Minibinder design against a Gluconobacter endonuclease

Target sequence: MAARLLEERGLTILARRLRTPYGELDLLATDSEWLIAVEVKQRRSLRESASCLTVRQSRRLMEAFEYILLTKPEWNRPNTRFDLIVVDLSGQARRIQDALRQF

Starting binder: MKLKEEDVNTSKVEKQAKKLLIKHYPEIKDEIEKKLRVTYIPGELEGEGLFFGNVLYGDKLLNILIFADSKNKVSKLEAYTEDGQIAELKNDQ

In silico complex, binder last:
């Protein structure tokens, strides 16, 4: 579901459930300009998903992404972003671009 | 008329969201002005646009859902922490 949404927007999936010393990244996707990490959350609604994003989780995920940027230079692109994909109970997915940032 | 993605003006929505948040949370005015960035959420809301942003409030992340009409005028914000919705801020013209 989430990976298909990214591919429909012209992105190539580089990795799924990518393990790092700081935790697991759900998806890593790319095109010629962007390397995009994606966190996937399954919740009843978008509003419920807004409650789940915390400082602690954001920091952990950003550390995992930074680890990949340092250790996989072959994946680097001019721009990086960390998105959130929310999948509701009906299976519909919505993408929030740039939802995770360094705080 | 439906809000079309080509008619989305994120900068206009962001300016309004900042003003409304600062009015309600003046103690973090600088953090809002410098750090709040707003992104459009494509989706199923007819007639309205939905946007997302966040900003630190102390040691918590304040997550904001922003509702705007087809002319990119913000009607309200809903503010969330890990404890759920903590505020609803209506934009009275």
């Amino acid at each position: 579901m989430a990976a298909r949404l990214l591919e429909e927007r012209g992105l190539t999936i580089l990795a799924r459930r990518l393990r790092t010393p700081y935790g697991e990244l759900d998806l890593l996707a790319t095109d010629s300009e962007w390397l995009i990490a994606v966190e996937v959350k399954q919740r009843r609604s978008l509003r419920e998903s807004a409650s789940c994003l915390t400082v602690r989780q954001s920091r952990r995920l950003m550390e995992a992404f930074e680890y990949i940027l340092l250790t996989k230079p072959e994946w680097n692109r001019p721009n990086t972003r960390f998105d959130l994909i929310v999948v509701d109970l009906s299976g519909q997915a919505r993408r929030i671009q740039d939802a995770l940032r360094q705080f | 008329m439906k809000l079309k993605e080509e008619d989305v003006n994120t900068s206009k929505v962001e300016k309004q969201a900042k003003k409304l948040l600062i009015k309600h949370y003046p103690e973090i005015k600088d953090e809002i002005e410098k750090k709040l960035r707003v992104t459009y959420i494509p989706g199923e809301l007819e007639g309205e646009g939905l946007f997302f942003g966040n900003v630190l409030y102390g040691d918590k992340l304040l997550n904001i859902l922003i509702f705007a009409d087809s002319k990119n005028k913000v009607s309200k914000l809903e503010a969330y922490t890990e404890d759920g919705q903590i505020a609803e801020l209506k934009n009275d013209q």

Nothing here is measured: all structures and all effects on binding are a model's predictions.

1. The binder takes L50Y in strand 1 and Y80K in strand 3, and ranks worse than the starting design, which remains the template. In the template, L50 rests on target L46, while Y80 lies against target R47 and A50 and hydrogen-bonds to the arginine. The variant has no reliable pose. A lysine near target R47 may be repelled, but its effect cannot be separated from that of L50Y.

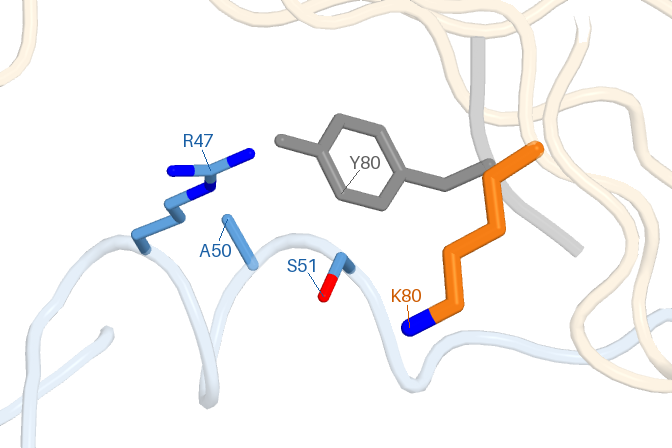
Y80K beside target R47, A50 and S51, with the old side chain gray, the new one orange and target residues blue. Dashes in these pictures mark polar contacts in a single prediction; only those that persist from model to model count as bonds in the text.

2. With the loop replacements T39N and I41V, predicted affinity rises. N39 stays against target Q97, though without threonine's hydrogen bond to its backbone. The shorter V41 keeps target R94 and I96 but no longer reaches L46. Nearby, binder E46 gains a salt bridge with target R47, so the benefit may come from how the loop settles. Both replacements enter the template.

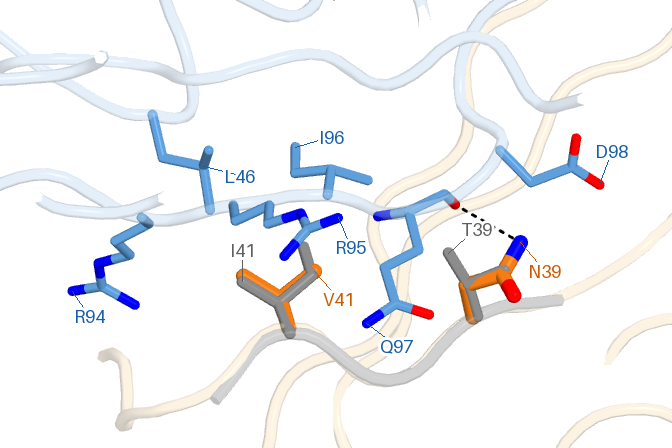
I41V and T39N with target L46, R94, I96 and Q97.

3. N54R in strand 1 and F67L in strand 2 give weaker predicted binding. Binder N54 hydrogen-bonds to target R101 through both backbone and side chain. Arginine keeps the contacts with target A99 and F103 and bonds to S58, but gives up R101, a plausible cost. Binder Y80 gains contact with target S51, and binder F52 leaves target L53. Either residue at position 67 only grazes target R47.

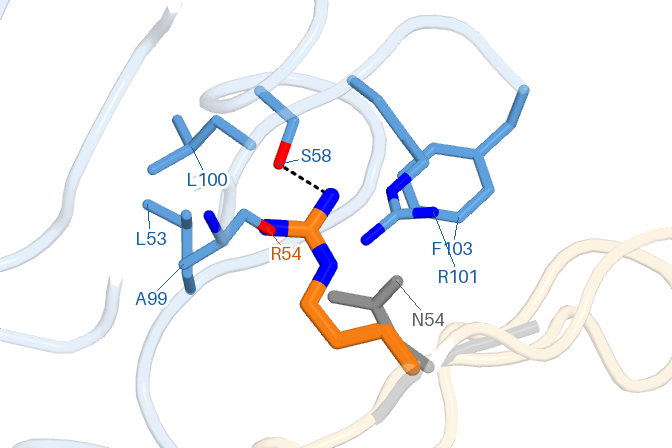
N54R among target S58, A99, R101 and F103.

4. K35R in helix 2 and E44D in the loop leave predicted affinity about level, and neither is kept. Their hydrogen bonds, to target R101 and R94 respectively, use the binder's backbone and survive the swaps. R35 adds a bond to the backbone of target Q102 but brings positive charge close to R101, and these effects may cancel.

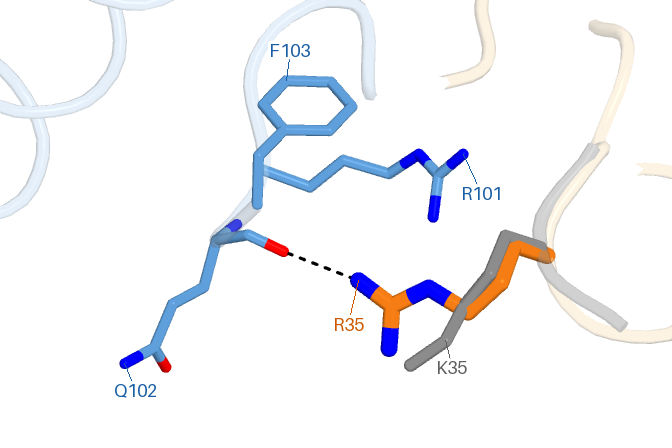
K35R next to target R101, Q102 and F103.

5. Pairing L65P in strand 2 with the loop replacement E82D makes predicted binding far weaker. In the template, L65 sits against target R47 and A50, and E82 against target T54. The model cannot place the variant with confidence. Proline lacks a backbone NH and often disrupts strands, which makes it the likelier cause.

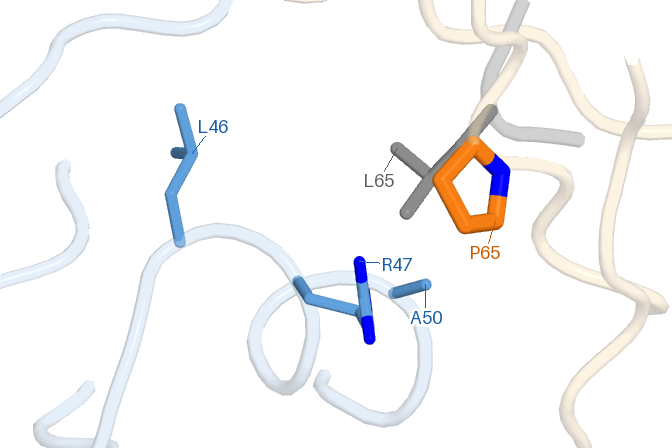
L65P facing target L46, R47 and A50.

6. The variant carrying L45E in the loop and L65F ranks about the same, so the template stands. F65 adds target L46 to leucine's contacts, whereas E45 loses the packing L45 had on target R47. Binder E46 also loses its salt bridge, and the backbone bond to target R94 passes from binder E44 to P42. Better packing in the strand may be offset by a disturbed loop.

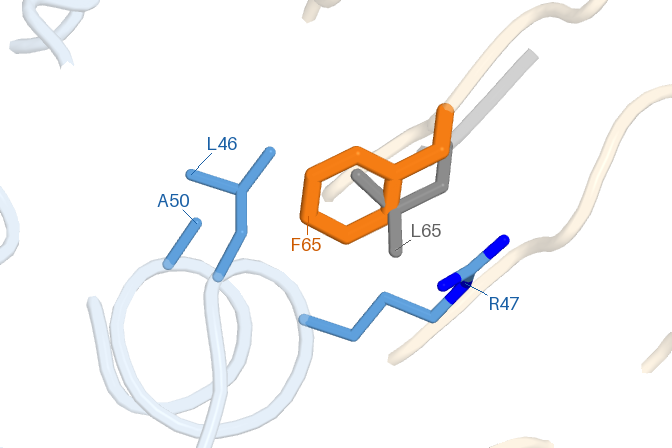
L65F with target L46, R47 and A50.

7. V41L and E44Y enlarge two loop side chains, and predicted affinity falls. L41 keeps target I96 and trades R94 for L46. Y44 lies against target L46 and R94 but lacks the backbone hydrogen bond E44 made to the latter. The salt bridge from binder E46 also disappears, suggesting that the added packing does not repay the lost polar contacts.

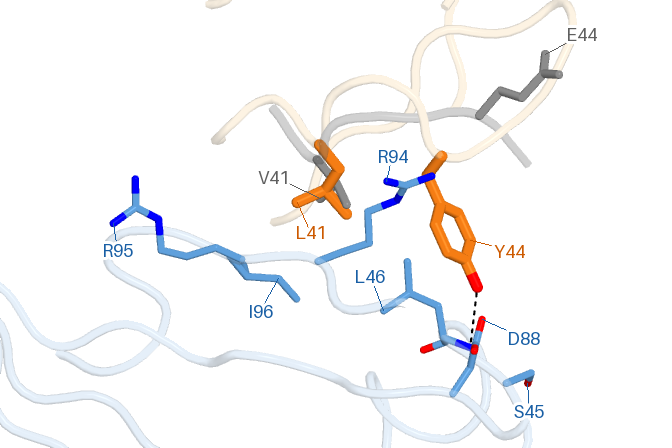
V41L and E44Y near target L46, R94 and I96.

8. With V41T in the loop and L77I in strand 3, the binder ranks worse. Position 77 makes no lasting target contact either way. T41 retains target R94 but leaves I96, and the polar contacts of binder E44 and E46 are lost. Threonine is about valine's size, so its hydroxyl may simply be a poor partner for the target's nonpolar I96.

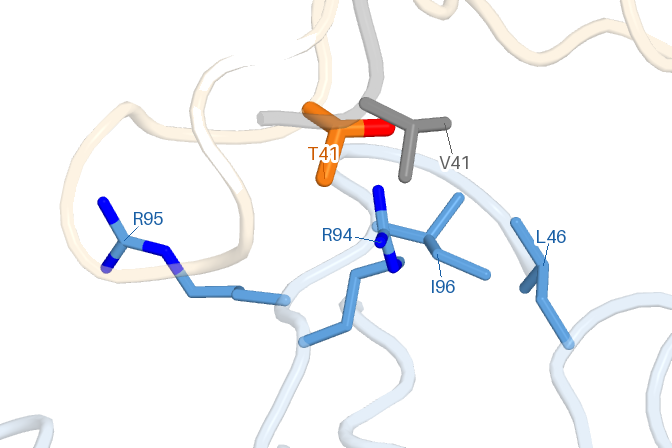
V41T beside target L46, R94 and I96.

9. The loop replacements G43V and E82T weaken predicted binding. V43 presses on target R94, which glycine only skims, but neighbouring binder E44 loses its backbone bond to that arginine. T82 retains little of glutamate's contact with target T54. Either reduced loop flexibility or the lost packing could be responsible.

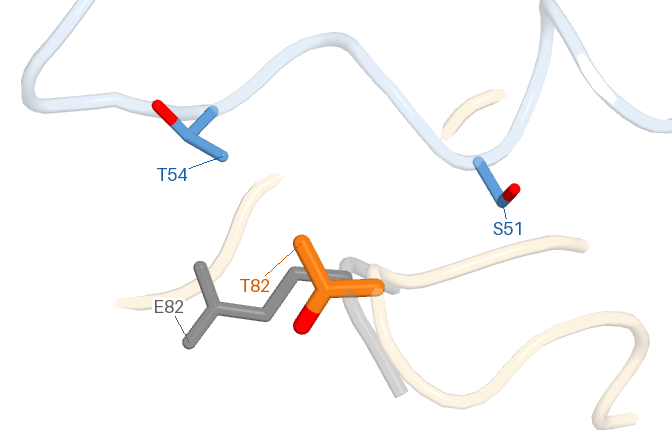
E82T near target S51 and T54.

10. L45E returns alongside N63I in strand 2, and predicted affinity falls steeply. No dependable pose emerges. Template N63 hydrogen-bonds to the backbone of target A50 and L53, which an isoleucine side chain cannot do. Replacing L45 removes a leucine from target R47, but this is tolerated in variant 6, so suspicion falls mainly on N63I.

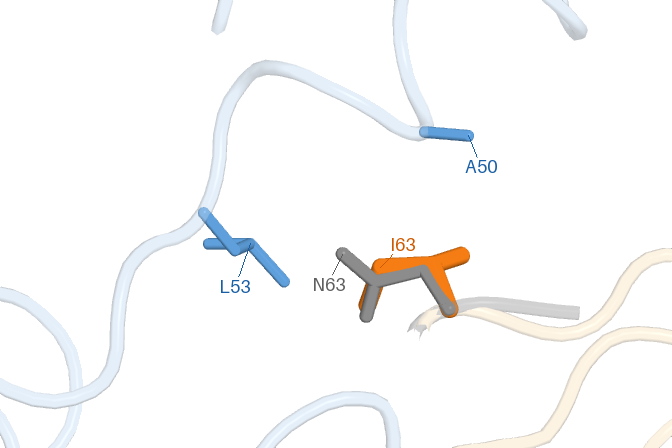
N63I facing target A50 and L53.

11. When K35R and L65F are combined, predicted binding is stronger. R35 again bonds to the backbone of target Q102. F65 covers target L46, A50 and I96, where leucine met R47 and A50, and its ring seems to suit this nonpolar patch. Binder P42 and T81 gain backbone bonds to target R94 and S51 respectively, although binder V41 and L50 lose some packing. Each replacement made little difference with its earlier partner, so they may cooperate, or those partners may have masked a benefit. Both join the template.

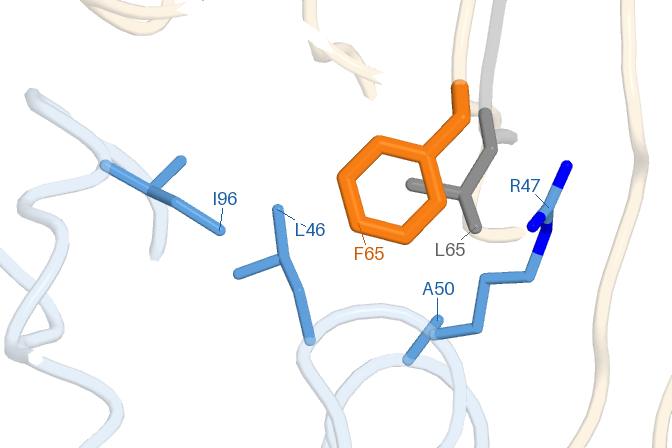
L65F among target L46, R47, A50 and I96.

12. V41M with E82S ranks far worse than the new template. M41 keeps target I96 and adds L46, while position 82 remains at the fringe of the interface. Binder E44, L45 and F52 lose their respective contacts with target R94, R47 and L53. As with leucine, a longer side chain at position 41 may reach target L46 at the expense of the loop's fit.

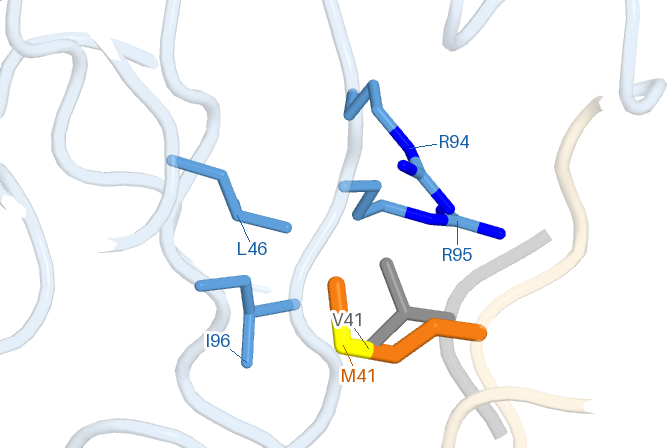
V41M with target L46, R94 and I96.

13. V41D in the loop and L61N in strand 2 lower predicted affinity sharply. Template V41 touches target I96, and binder L61 nestles among target L53, T54 and F103. The variant's placement is too uncertain to read contacts from. Both replacements put polar groups where mostly nonpolar surfaces meet, so either could be costly.

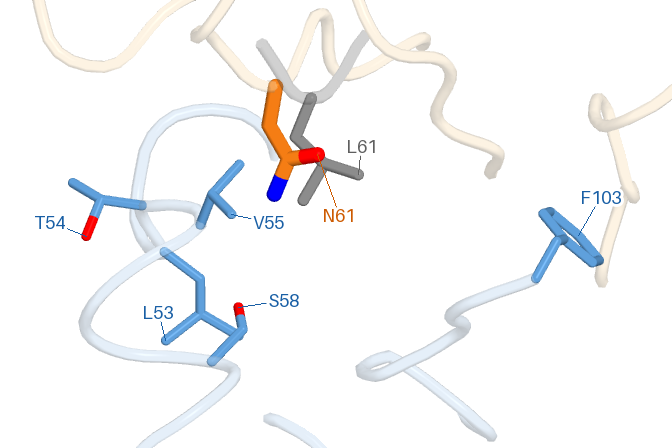
L61N beside target L53, T54 and F103.

14. With L56K in strand 1 and E82F, predicted binding is much weaker. K56 gives up leucine's packing on target F103 and sits near target R59, where repulsion is likely. F82 gains contact with target C52 and T54, apparently too little to compensate. Binder N63 also loses its bond to target A50, and binder F65 parts from target I96.

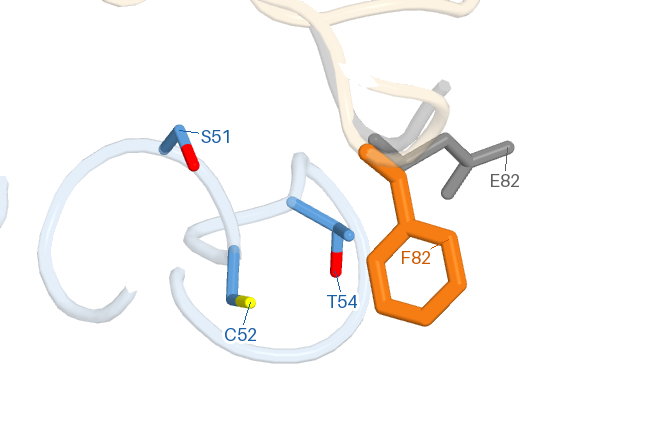
E82F with target S51, C52 and T54.

15. The strand replacements F52I and Y80R rank far worse. Template F52 spans target L53, I96 and A99, and binder Y80 lies on target R47 and A50. Without a trustworthy pose, the loss of aromatic packing is only a likely explanation. As in variant 1, a positive charge at position 80 may also be unwelcome beside target R47.

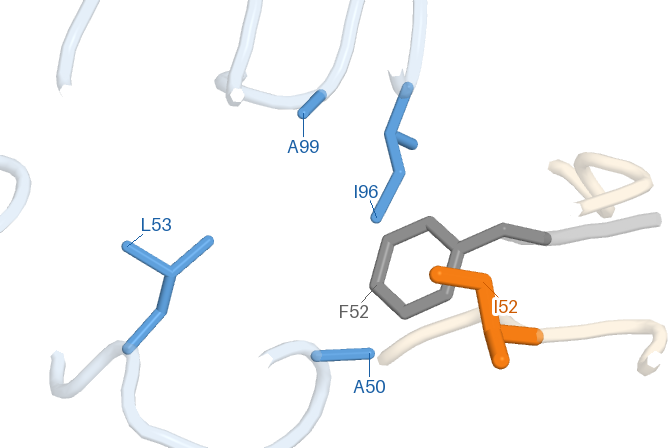
F52I among target L53, I96 and A99.

16. E46W and E82T, both in loops, bring a large fall in predicted affinity. Tryptophan forfeits the salt bridge to target R47 and finds no stable contact in exchange. T82, like the glutamate before it, only brushes target S51 and T54. Binder E44, L45 and F65 also lose contacts, which suggests that the salt bridge helps hold its loop against the target.

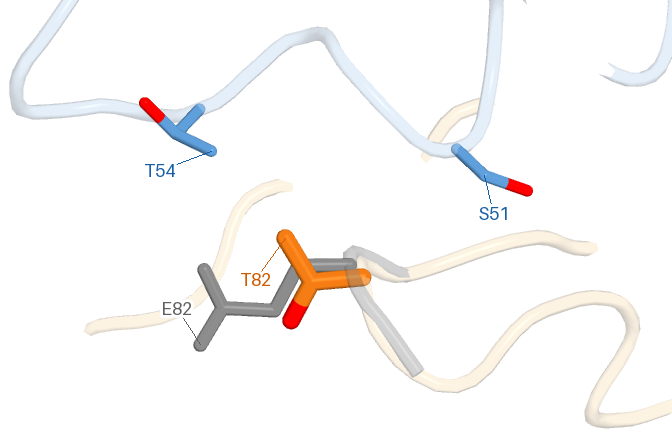
E82T alongside target S51 and T54.

17. N39T restores the starting threonine while L56W enlarges a strand 1 side chain, and predicted binding is far weaker. In the current template N39 bonds to the backbone of target Q97, and T39 does likewise. W56 keeps target F103 and adds V55. However, binder R37 loses its salt bridge to target D98, and binder N54 loses its backbone bond to target R101 and its packing on F103. The bulky ring may crowd this region.

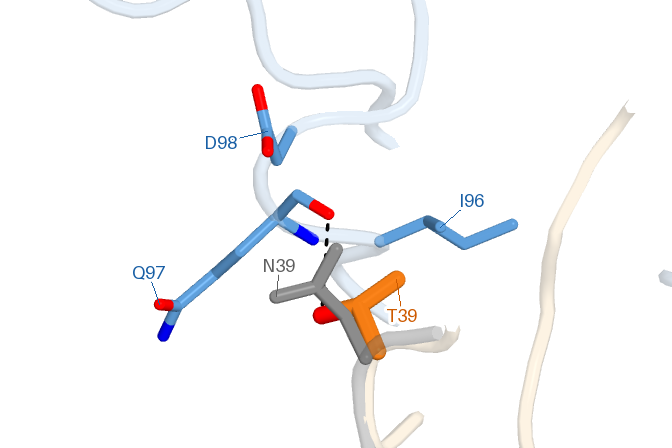
N39T next to target I96, Q97 and D98.

18. Carrying R37Q in the loop and K76W in strand 3, the variant ranks far worse. Q37 still touches target R101 but cannot form the salt bridge with D98. W76 removes a positive charge near target R47 and makes no persistent contact. Binder E44, L45 and E46 lose their contacts too. Relief of like-charge repulsion appears not to cover these losses.

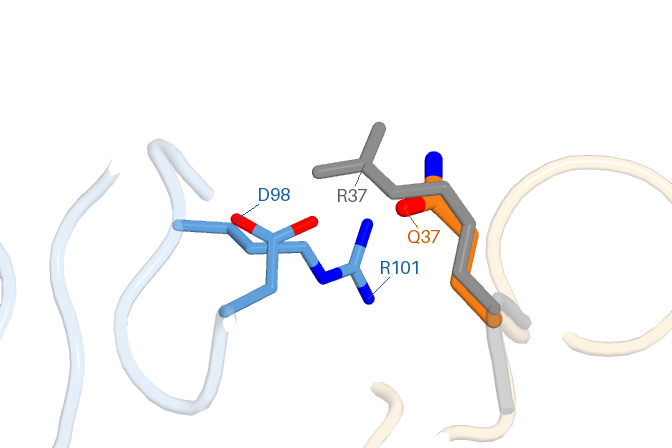
R37Q with target D98 and R101.

The best design overall is variant 11, which carries K35R, T39N, I41V and L65F. It ranks far better than the start, and its interface is predicted with confidence.

Final binder: MKLKEEDVNTSKVEKQAKKLLIKHYPEIKDEIEKRLRVNYVPGELEGEGLFFGNVLYGDKLLNIFIFADSKNKVSKLEAYTEDGQIAELKNDQ

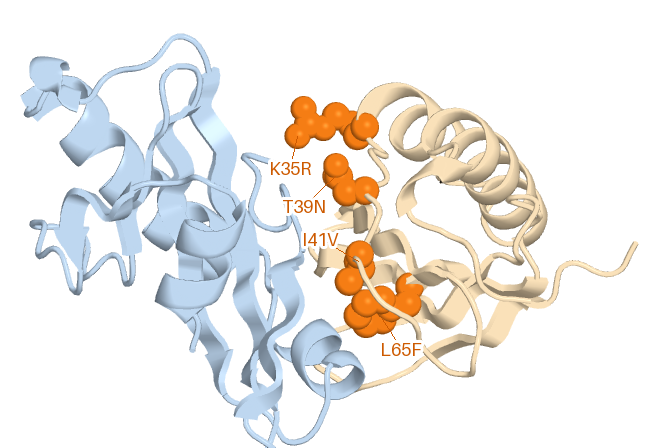
The final complex, with the target pale blue, the binder pale orange and side chains that differ from the start as orange spheres.

The predictions favor a binder whose strands present a nonpolar face to this target, although paired replacements leave each position's role an inference. Aromatic F52 and F65 cover target L46, A50, L53, I96 and A99. Leucines at binder positions 56 and 61 meet target F103, and binder Y80 lies on target R47 and A50. At binder position 41, a compact valine against target I96 is preferred to longer or polar side chains.

Around that face, the predictions favor specific polar partners: acidic E46 and E78 for target R47, basic R37 for target D98, and asparagines at 54 and 63 to hydrogen-bond with the target's backbone, as binder R35 and N39 also do. They favor a loop that keeps its backbone bonded to target R94. They disfavor proline in strand 2, positive charge at binder positions 54, 56 or 80, tryptophan at 56, and extra packing gained at the cost of existing hydrogen bonds and salt bridges.